Substitutions in a minibinder against an Asgard WD40 repeat protein

The target was a WD40 repeat domain-containing protein from the Asgard group of archaea, and the sequence used may represent a single domain of it.

Target sequence: MNDQMKEISISGMVSKIMDQYVITTDDGTEYKLSAILPWEAVAADFGSGDFALHVGKRMIAIGTTDGHTIWGAALSES

The site was made mostly of loops, with some strand residues alongside. It offered nonpolar surface around target V42 and F46 and around P38, W39 and W71, together with the polar side chains of D19, Q20, K32, D66 and H68. The binder was a helical protein of 90 residues.

Starting sequence: SRVERRARELFEEFLGQLSPESLEAYREALERDSSPGFIRAVLFNVFDRIRFFLGVPDEEMRRIERMLEDPEKLRRMRDILVEVIAELLQ

Folding the sequences together gives this model.
């Protein structure tokens, strides 16, 4: 399981799709965003952190990915 | 339905490995807020973890996730999750 996680740093547009926060790269690849890691206890915000503040903005997402979700994601302005 | 029975199996397999504290966190959250958006957030969190930990094929996960677009199926899926949590906590 852990061998499928890779560190990632990507730029894209942040949106809220089906009540999930997503970052979409220029080539159209979508990643779900989680502020926590898969093995961490569930927080009251269910890993959404402050992603809502960045909806509609182009951001850099840094974290680790399993190809579908960027886990432990931190957003910064480009 | 077949998708609902499969989702229950996945909940049982995944949640059965969690501590009581984690199970209580899910239960407490679902009792606190019944809005569809919040329920989706909880269910997607659970399914994203199921995908990560159990390695469920993409096609199967996509089928389950599409159910969450339908408000009636969303509510049923929430009820199944709550039921499994309750069984595990007893």
């Amino acid at each position: 399981m852990n061998d499928q996680m890779k560190e990632i740093s990507i730029s894209g547009m942040v949106s809220k799709i089906m009540d999930q926060y997503v970052i979409t790269t220029d080539d159209g690849t979508e990643y779900k965003l989680s502020a926590i890691l898969p093995w961490e206890a569930v927080a009251a915000d269910f890993g959404s952190g402050d992603f809502a503040l960045h909806v509609g903005k182009r951001m850099i997402a840094i974290g680790t990915t399993d190809g579908h979700t960027i886990w432990g994601a931190a957003l910064s302005e480009s | 339905s077949r998708v609902e029975r499969r989702a229950r199996e996945l909940f049982e397999e995944f949640l059965g490995q969690l501590s009581p504290e984690s199970l209580e966190a899910y239960r407490e959250a679902l009792e606190r807020d019944s809005s569809p958006g919040f329920i989706r957030a909880v269910l997607f969190n659970v399914f994203d973890r199921i995908r990560f930990f159990l390695g469920v094929p993409d096609e199967e996960m996509r089928r389950i996730e599409r159910m969450l677009e339908d408000p009636e199926k969303l509510r049923r899926m929430r009820d199944i999750l709550v039921e499994v949590i309750a069984e595990l906590l007893q």

Binder helix 3 supplied most of the starting interface, with help from helices 2 and 4. All structures and outcomes described here were predicted computationally, and none was verified in the laboratory. Each variant carried substitutions in the binder and was compared with the baseline, meaning the best design up to that point.

1. D48N/R49K was predicted to be severely damaging. Binder D48 had formed a salt bridge with target K32 and rested against W71, while binder R49 had hydrogen bonded to the backbone of target P38 and E40. Asparagine removed the charge needed for that bridge, and lysine offered fewer hydrogen bond donors than arginine. The variant could not be placed reliably on the target, however, so the cause remained uncertain, and the starting design stayed as the baseline.

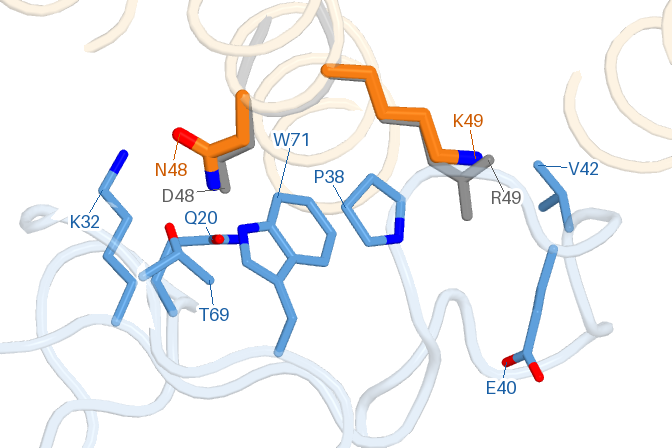
D48N/R49K is laid onto the earlier pose near target K32, P38, E40 and W71, with old side chains gray, new ones orange and target residues blue. Dashes in these pictures mark polar contacts in a single prediction; the description keeps to bonds found in a majority of the models.

2. R40Y/R49I/R51M/D58Y was also strongly damaging in the prediction, leaving no dependable binding mode. Binder R40 had paired with target D19, binder R49 had bonded to the target backbone, and binder R51 and D58 had both hydrogen bonded to target H68. Replacing so many charged groups with more hydrophobic ones probably left polar partners unsatisfied, though no single substitution could be blamed.

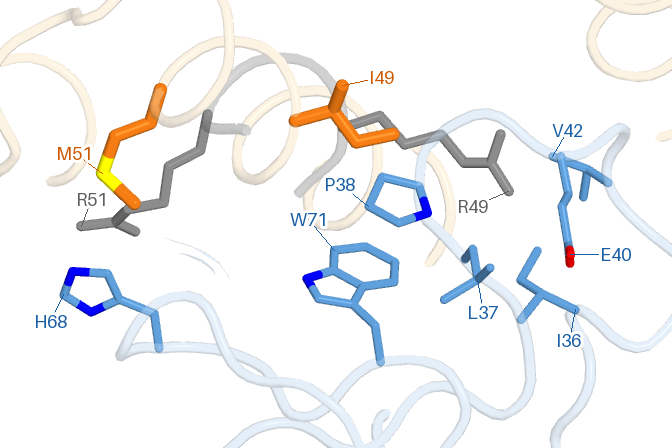
R49I and R51M are shown with target P38, E40, H68 and W71.

3. A41S/V42L/N45H/D48N was predicted to be advantageous and became the baseline. Binder A41 had only grazed target Q20 and F46, whereas serine hydrogen bonded to the backbone of target D19. Binder L42 and H45 both stayed against target F46, and the histidine also reached target I36. Binder N48 exchanged the salt bridge to target K32 for a hydrogen bond to T69 while remaining on W71. Elsewhere, binder D58 lost its bond to target H68. The added bonding and packing plausibly outweighed these losses, and an acid at position 48 was evidently dispensable in this setting.

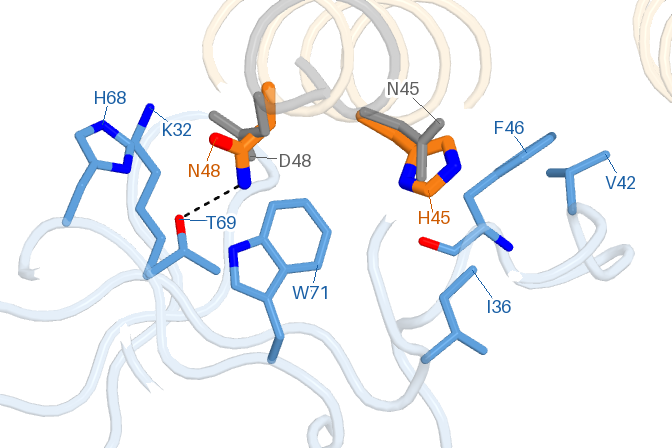
N45H and D48N appear among target K32, I36, F46, T69 and W71.

4. The prediction for Y26L/F38Y/R40N/F52L was one of heavy damage. In the baseline, binder Y26 lay on target V42, binder F38 lay on target F46, and binder R40 paired with target D19. Binder F52 nestled among target N2, M5, P38, W39 and D66. Leucine may have filled that space poorly, and asparagine could not preserve the salt bridge, but there was no trustworthy complex in which to check either idea.

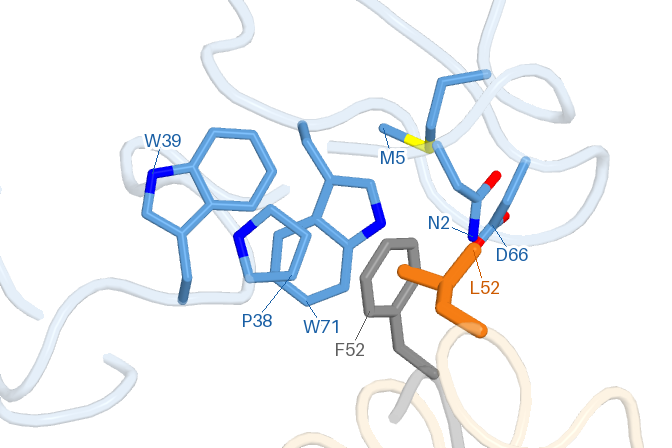
F52L is shown with target N2, M5, P38, W39 and D66.

5. H45I/E69V was computed to be very damaging. Binder I45 still touched target F46 but no longer reached I36, and binder V69 met target M18 as the glutamate had. These small changes did not explain so large an effect. Both new residues were beta-branched, a shape that helices generally accommodate poorly, which may have contributed.

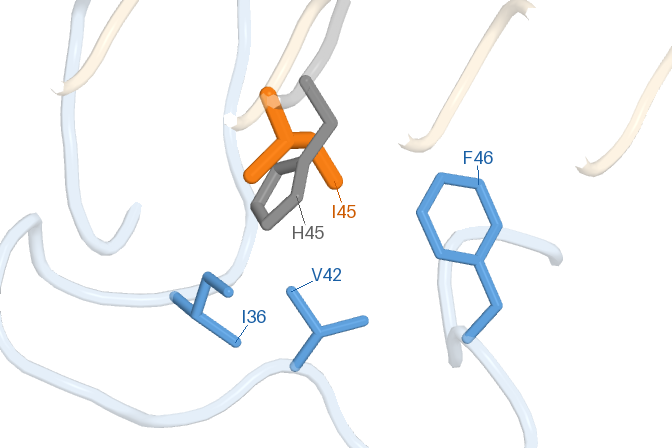
H45I sits beside target I36, V42 and F46.

6. L42I/F53Y was predicted to be highly damaging, and the binder's position became uncertain. Binder L42 had leaned on target F46, and binder F53 on target P38 and W39. Branching nearer the backbone or adding a hydroxyl could have disturbed these nonpolar contacts, but the two effects could not be separated.

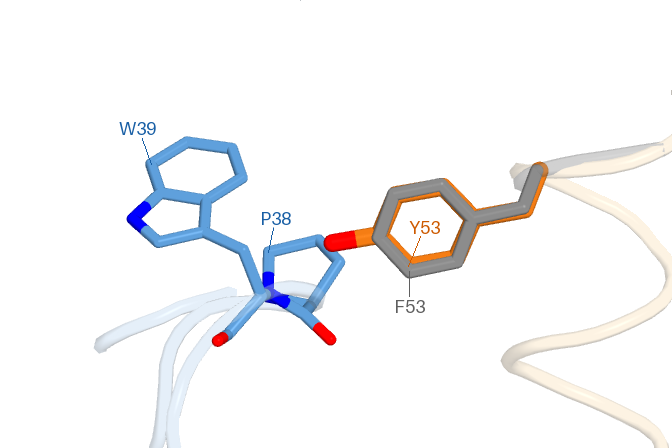
F53Y is superimposed on the earlier pose next to target P38 and W39.

7. S22M/H45W/R51F/F52S came out as severely damaging, with no convincing predicted complex. Binder S22 had made no lasting contact, but binder H45 had lain against target I36 and F46. Binder R51 had formed a salt bridge with target D66 and hydrogen bonds to H68 and T69, which phenylalanine could not reproduce. Serine at position 52 also removed the ring beside target P38 and W39, so polar and nonpolar interactions probably suffered together.

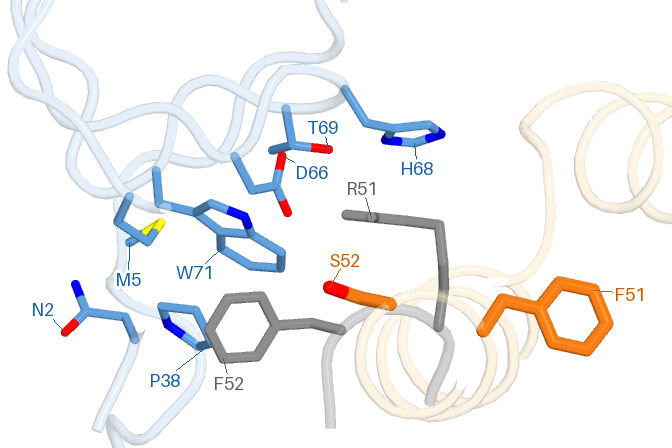
R51F and F52S are laid onto the earlier pose near target M5, P38, D66, H68 and T69.

8. S41A/E69D was predicted to do major damage. Returning binder position 41 to alanine removed the hydrogen bond to the backbone of target D19 and left a contact with target F46. Binder D69 still touched target M18. The result suggested that the serine hydroxyl was useful, although shortening the side chain at position 69 might also have mattered.

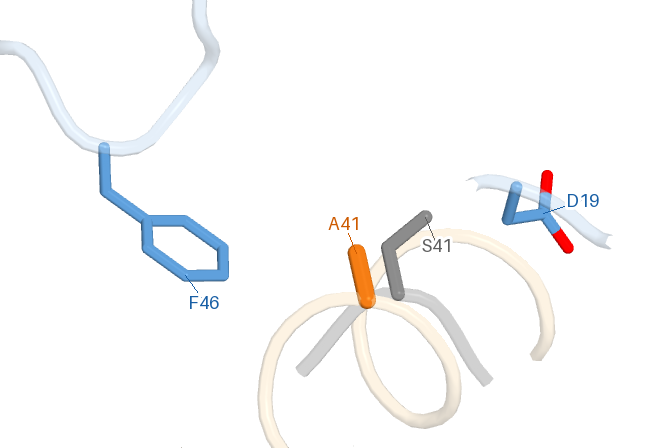
S41A is shown with target D19 and F46.

9. R49Y/F52Y was modelled as strongly damaging and gave no reliable placement. Tyrosine at binder position 49 was probably a poor replacement for a flexible cation donating hydrogen bonds to the backbone of target P38 and E40. At position 52 the ring survived, but its new hydroxyl may not have fitted among target M5, P38 and D66.

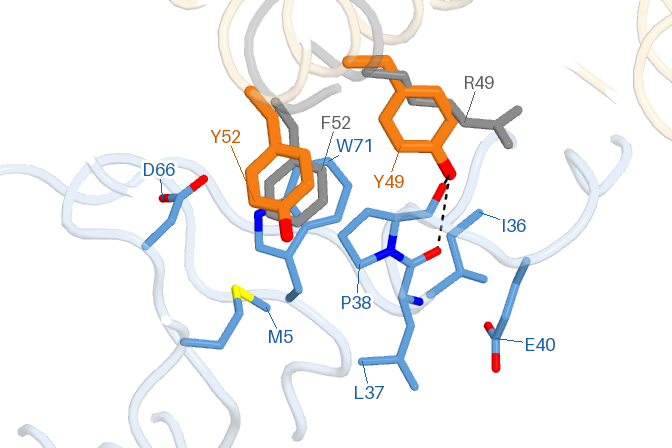
R49Y/F52Y appears alongside target M5, P38, E40, D66 and W71.

10. R49K/P57S was advantageous in the prediction and was carried forward. Binder K49 kept the bond to the backbone of target E40, gave up the one to P38, and laid its aliphatic stem against target P38 and W71. Neither proline nor serine at binder loop position 57 made steady contact. Elsewhere, binder R32 bonded to the backbone of target A44, binder S41 settled against target D19, and binder N48 switched its hydrogen bond from target T69 to Q20. Lysine may have suited this partly nonpolar spot, or the loop change may have helped indirectly. The baseline now held both substitutions from variant 1, so their effect appeared to depend on the surrounding sequence.

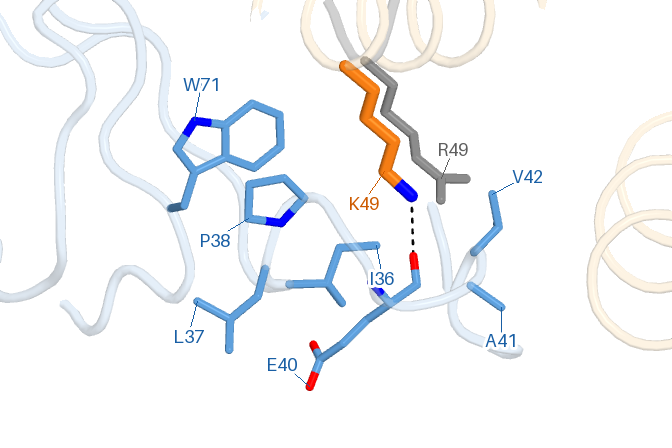
R49K is shown with target P38, E40 and W71.

11. S22G/G37S was predicted to be tolerated, with essentially no change, and was not adopted. Glycine at binder position 22 lost a glancing contact with target A41. Binder S37 gained a hydrogen bond to target D19, which the glycine had merely brushed, while binder S41 stopped packing against that same aspartate. The gain and the losses may simply have cancelled.

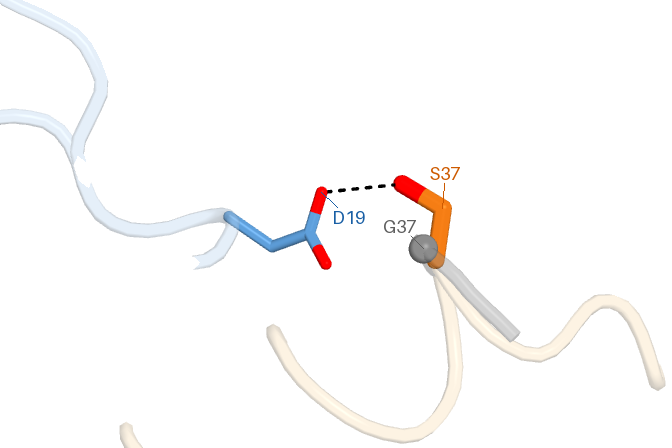
G37S lies next to target D19.

12. F38Y/R51Y was predicted to be advantageous and became the new baseline. Binder Y38 preserved the aromatic contact with target F46. In the preceding baseline, binder R51 had touched target H68 but sat close to the like charge of target K32. Tyrosine removed that apparent repulsion and lay against target D66 and H68, a plausible benefit, though it was never tested alone. New hydrogen bonds joined binder H45 to the backbone of target F46, binder N48 to target H68, and binder K49 to the backbone of target P38. Binder R32 lost its bond to target A44, and binder S41 its packing against target D19.

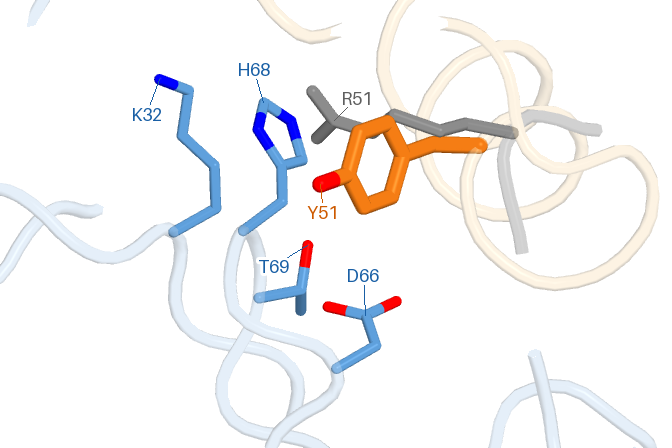
R51Y is shown among target K32, D66, H68 and T69.

13. H45I/F52H was severely damaging by prediction, and no credible docked arrangement remained. Isoleucine could not supply the side-chain hydrogen bond from binder position 45 to the backbone of target F46. Histidine at position 52 put a smaller, more polar ring where phenylalanine had met target M5, P38 and W39. Either change could have been responsible.

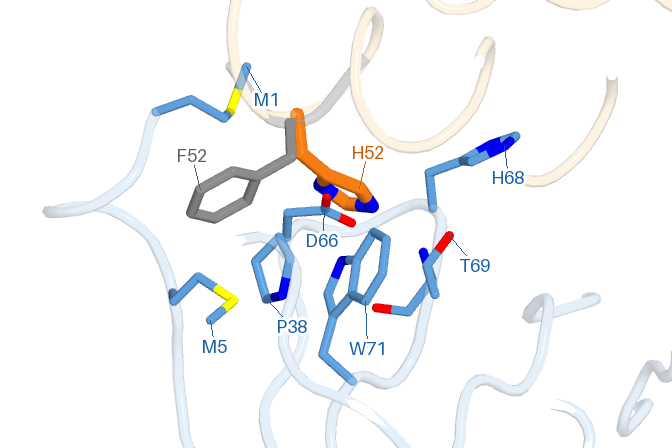
F52H is overlaid on the earlier pose near target M5, P38, D66 and W71.

14. Y38Q/S41H/Y51M/F53V was predicted to be very damaging. Binder Q38 lost touch with target F46, binder V53 with target P38 and W39, and binder M51 with target D66, though it retained H68. Binder N48 and M61 also let go of target H68, and binder K49 no longer packed against target P38. In return, binder H41 kept the backbone bond to target D19 and pressed against D19, Y21 and F46, while binder A29 reached target F46. These gains apparently could not offset the loss of aromatic packing.

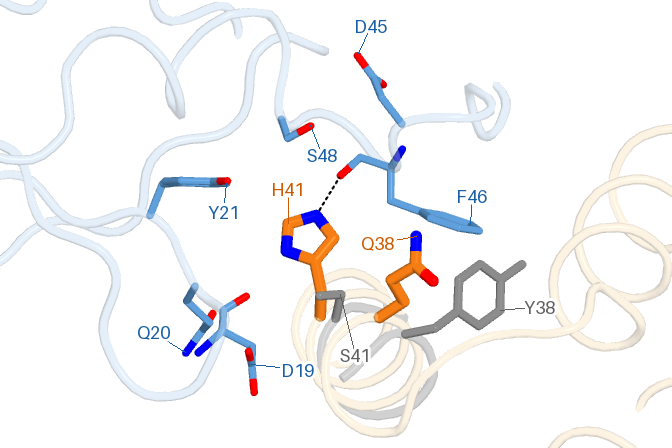
Y38Q and S41H appear with target D19, Y21 and F46.

15. Heavy damage was predicted for F44E/H45F, which had no well-defined position on the target. Binder F44 had covered target Q20, and glutamate replaced that broad surface with a charge. Phenylalanine at binder position 45 retained a ring but lacked the nitrogen needed to bond to the backbone of target F46. Both losses were plausible causes.

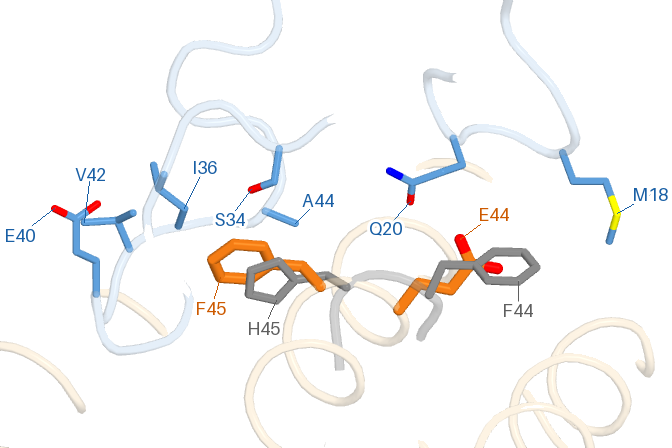
F44E/H45F is shown near target M18, Q20, I36 and V42.

16. Y38H/H45N/K49R/Y51G was computed to be highly damaging. Much of the interface persisted: binder H38 and N45 stayed on target F46, the asparagine kept the backbone bond there, and binder R49 still bonded to target P38 and E40, although it no longer packed against the proline. Binder G51, however, lost target D66 and H68, and binder N48 and M61 also parted from that histidine. New contacts from binder D58 to target H68 and binder A29 to target F46 did not compensate. Glycine, which also tends to destabilize helices, was a likely but unproven contributor.

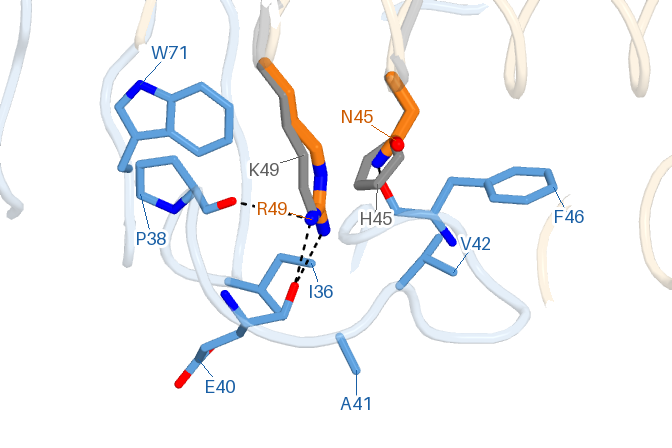
H45N and K49R are drawn with target P38, E40, F46 and W71.

17. A29L/L42A/K49Y/F52L was predicted to be severely damaging, leaving the binding mode unresolved. Next to target F46, it enlarged binder A29, which had scarcely made contact, and trimmed binder L42, which had packed there. It also removed the amine that bonded to the backbone of target P38 and E40, and the ring that lay among target M5, P38 and W39. The result resembled earlier variants with tyrosine at 49 or leucine at 52, without isolating either.

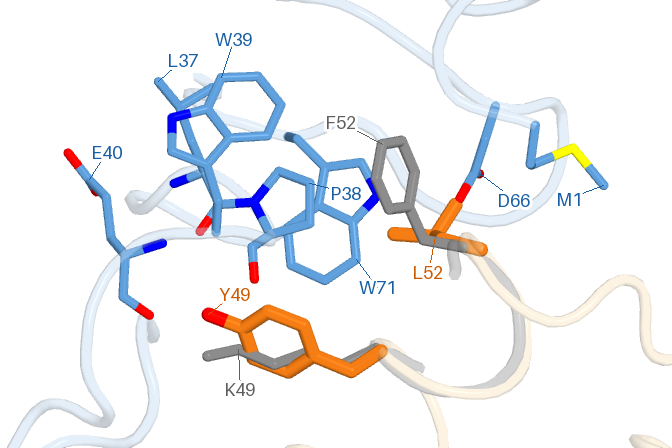
K49Y and F52L are laid onto the earlier pose beside target P38, W39, E40, D66 and W71.

The best design overall was variant 12, which carried F38Y/A41S/V42L/N45H/D48N/R49K/R51Y/P57S relative to the start. It was predicted to be far better than the starting design, and its interface was modelled with confidence.

Final sequence: SRVERRARELFEEFLGQLSPESLEAYREALERDSSPGYIRSLLFHVFNKIYFFLGVSDEEMRRIERMLEDPEKLRRMRDILVEVIAELLQ

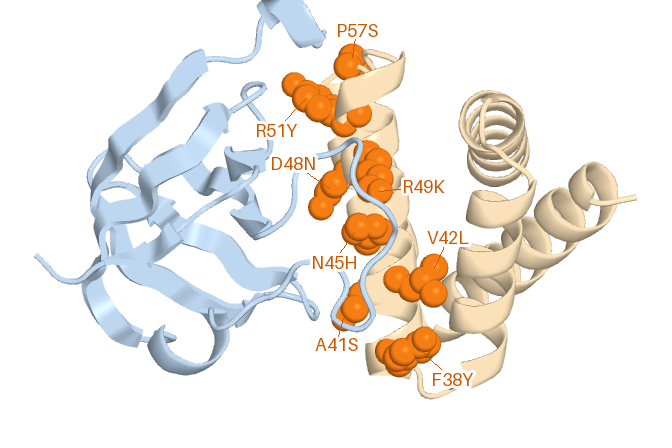
The final complex is shown with the target pale blue, the binder pale orange and the side chains that differ from the start as orange spheres.

Because substitutions always came in groups, the preferences at individual positions remained inferences. The predictions favored an interface carried by binder helix 3, with aromatic or large nonpolar side chains on the target's hydrophobic loops. Binder Y38 and L42 covered target F46, binder F52 and F53 covered target P38 and W39, and binder Y26 reached target V42 from helix 2. Rings also suited the more polar surface, with binder F44 on target Q20 and an uncharged Y51 on target D66 and H68.

Among these, the predictions favored side chains able to hydrogen bond to the target backbone: serine at 41 for target D19, histidine at 45 for target F46, and a flexible cation at 49, lysine in the best design, for target P38 and E40. Binder N48 linked target Q20 and H68, while binder R40 and E65 complemented the charges of target D19 and K32. The changes to avoid, each seen only in variants predicted to be strongly damaging, were replacing binder R40, F44, F52 or F53, removing the positive charge at 49, putting a hydrophobic residue at 45, and shortening E69.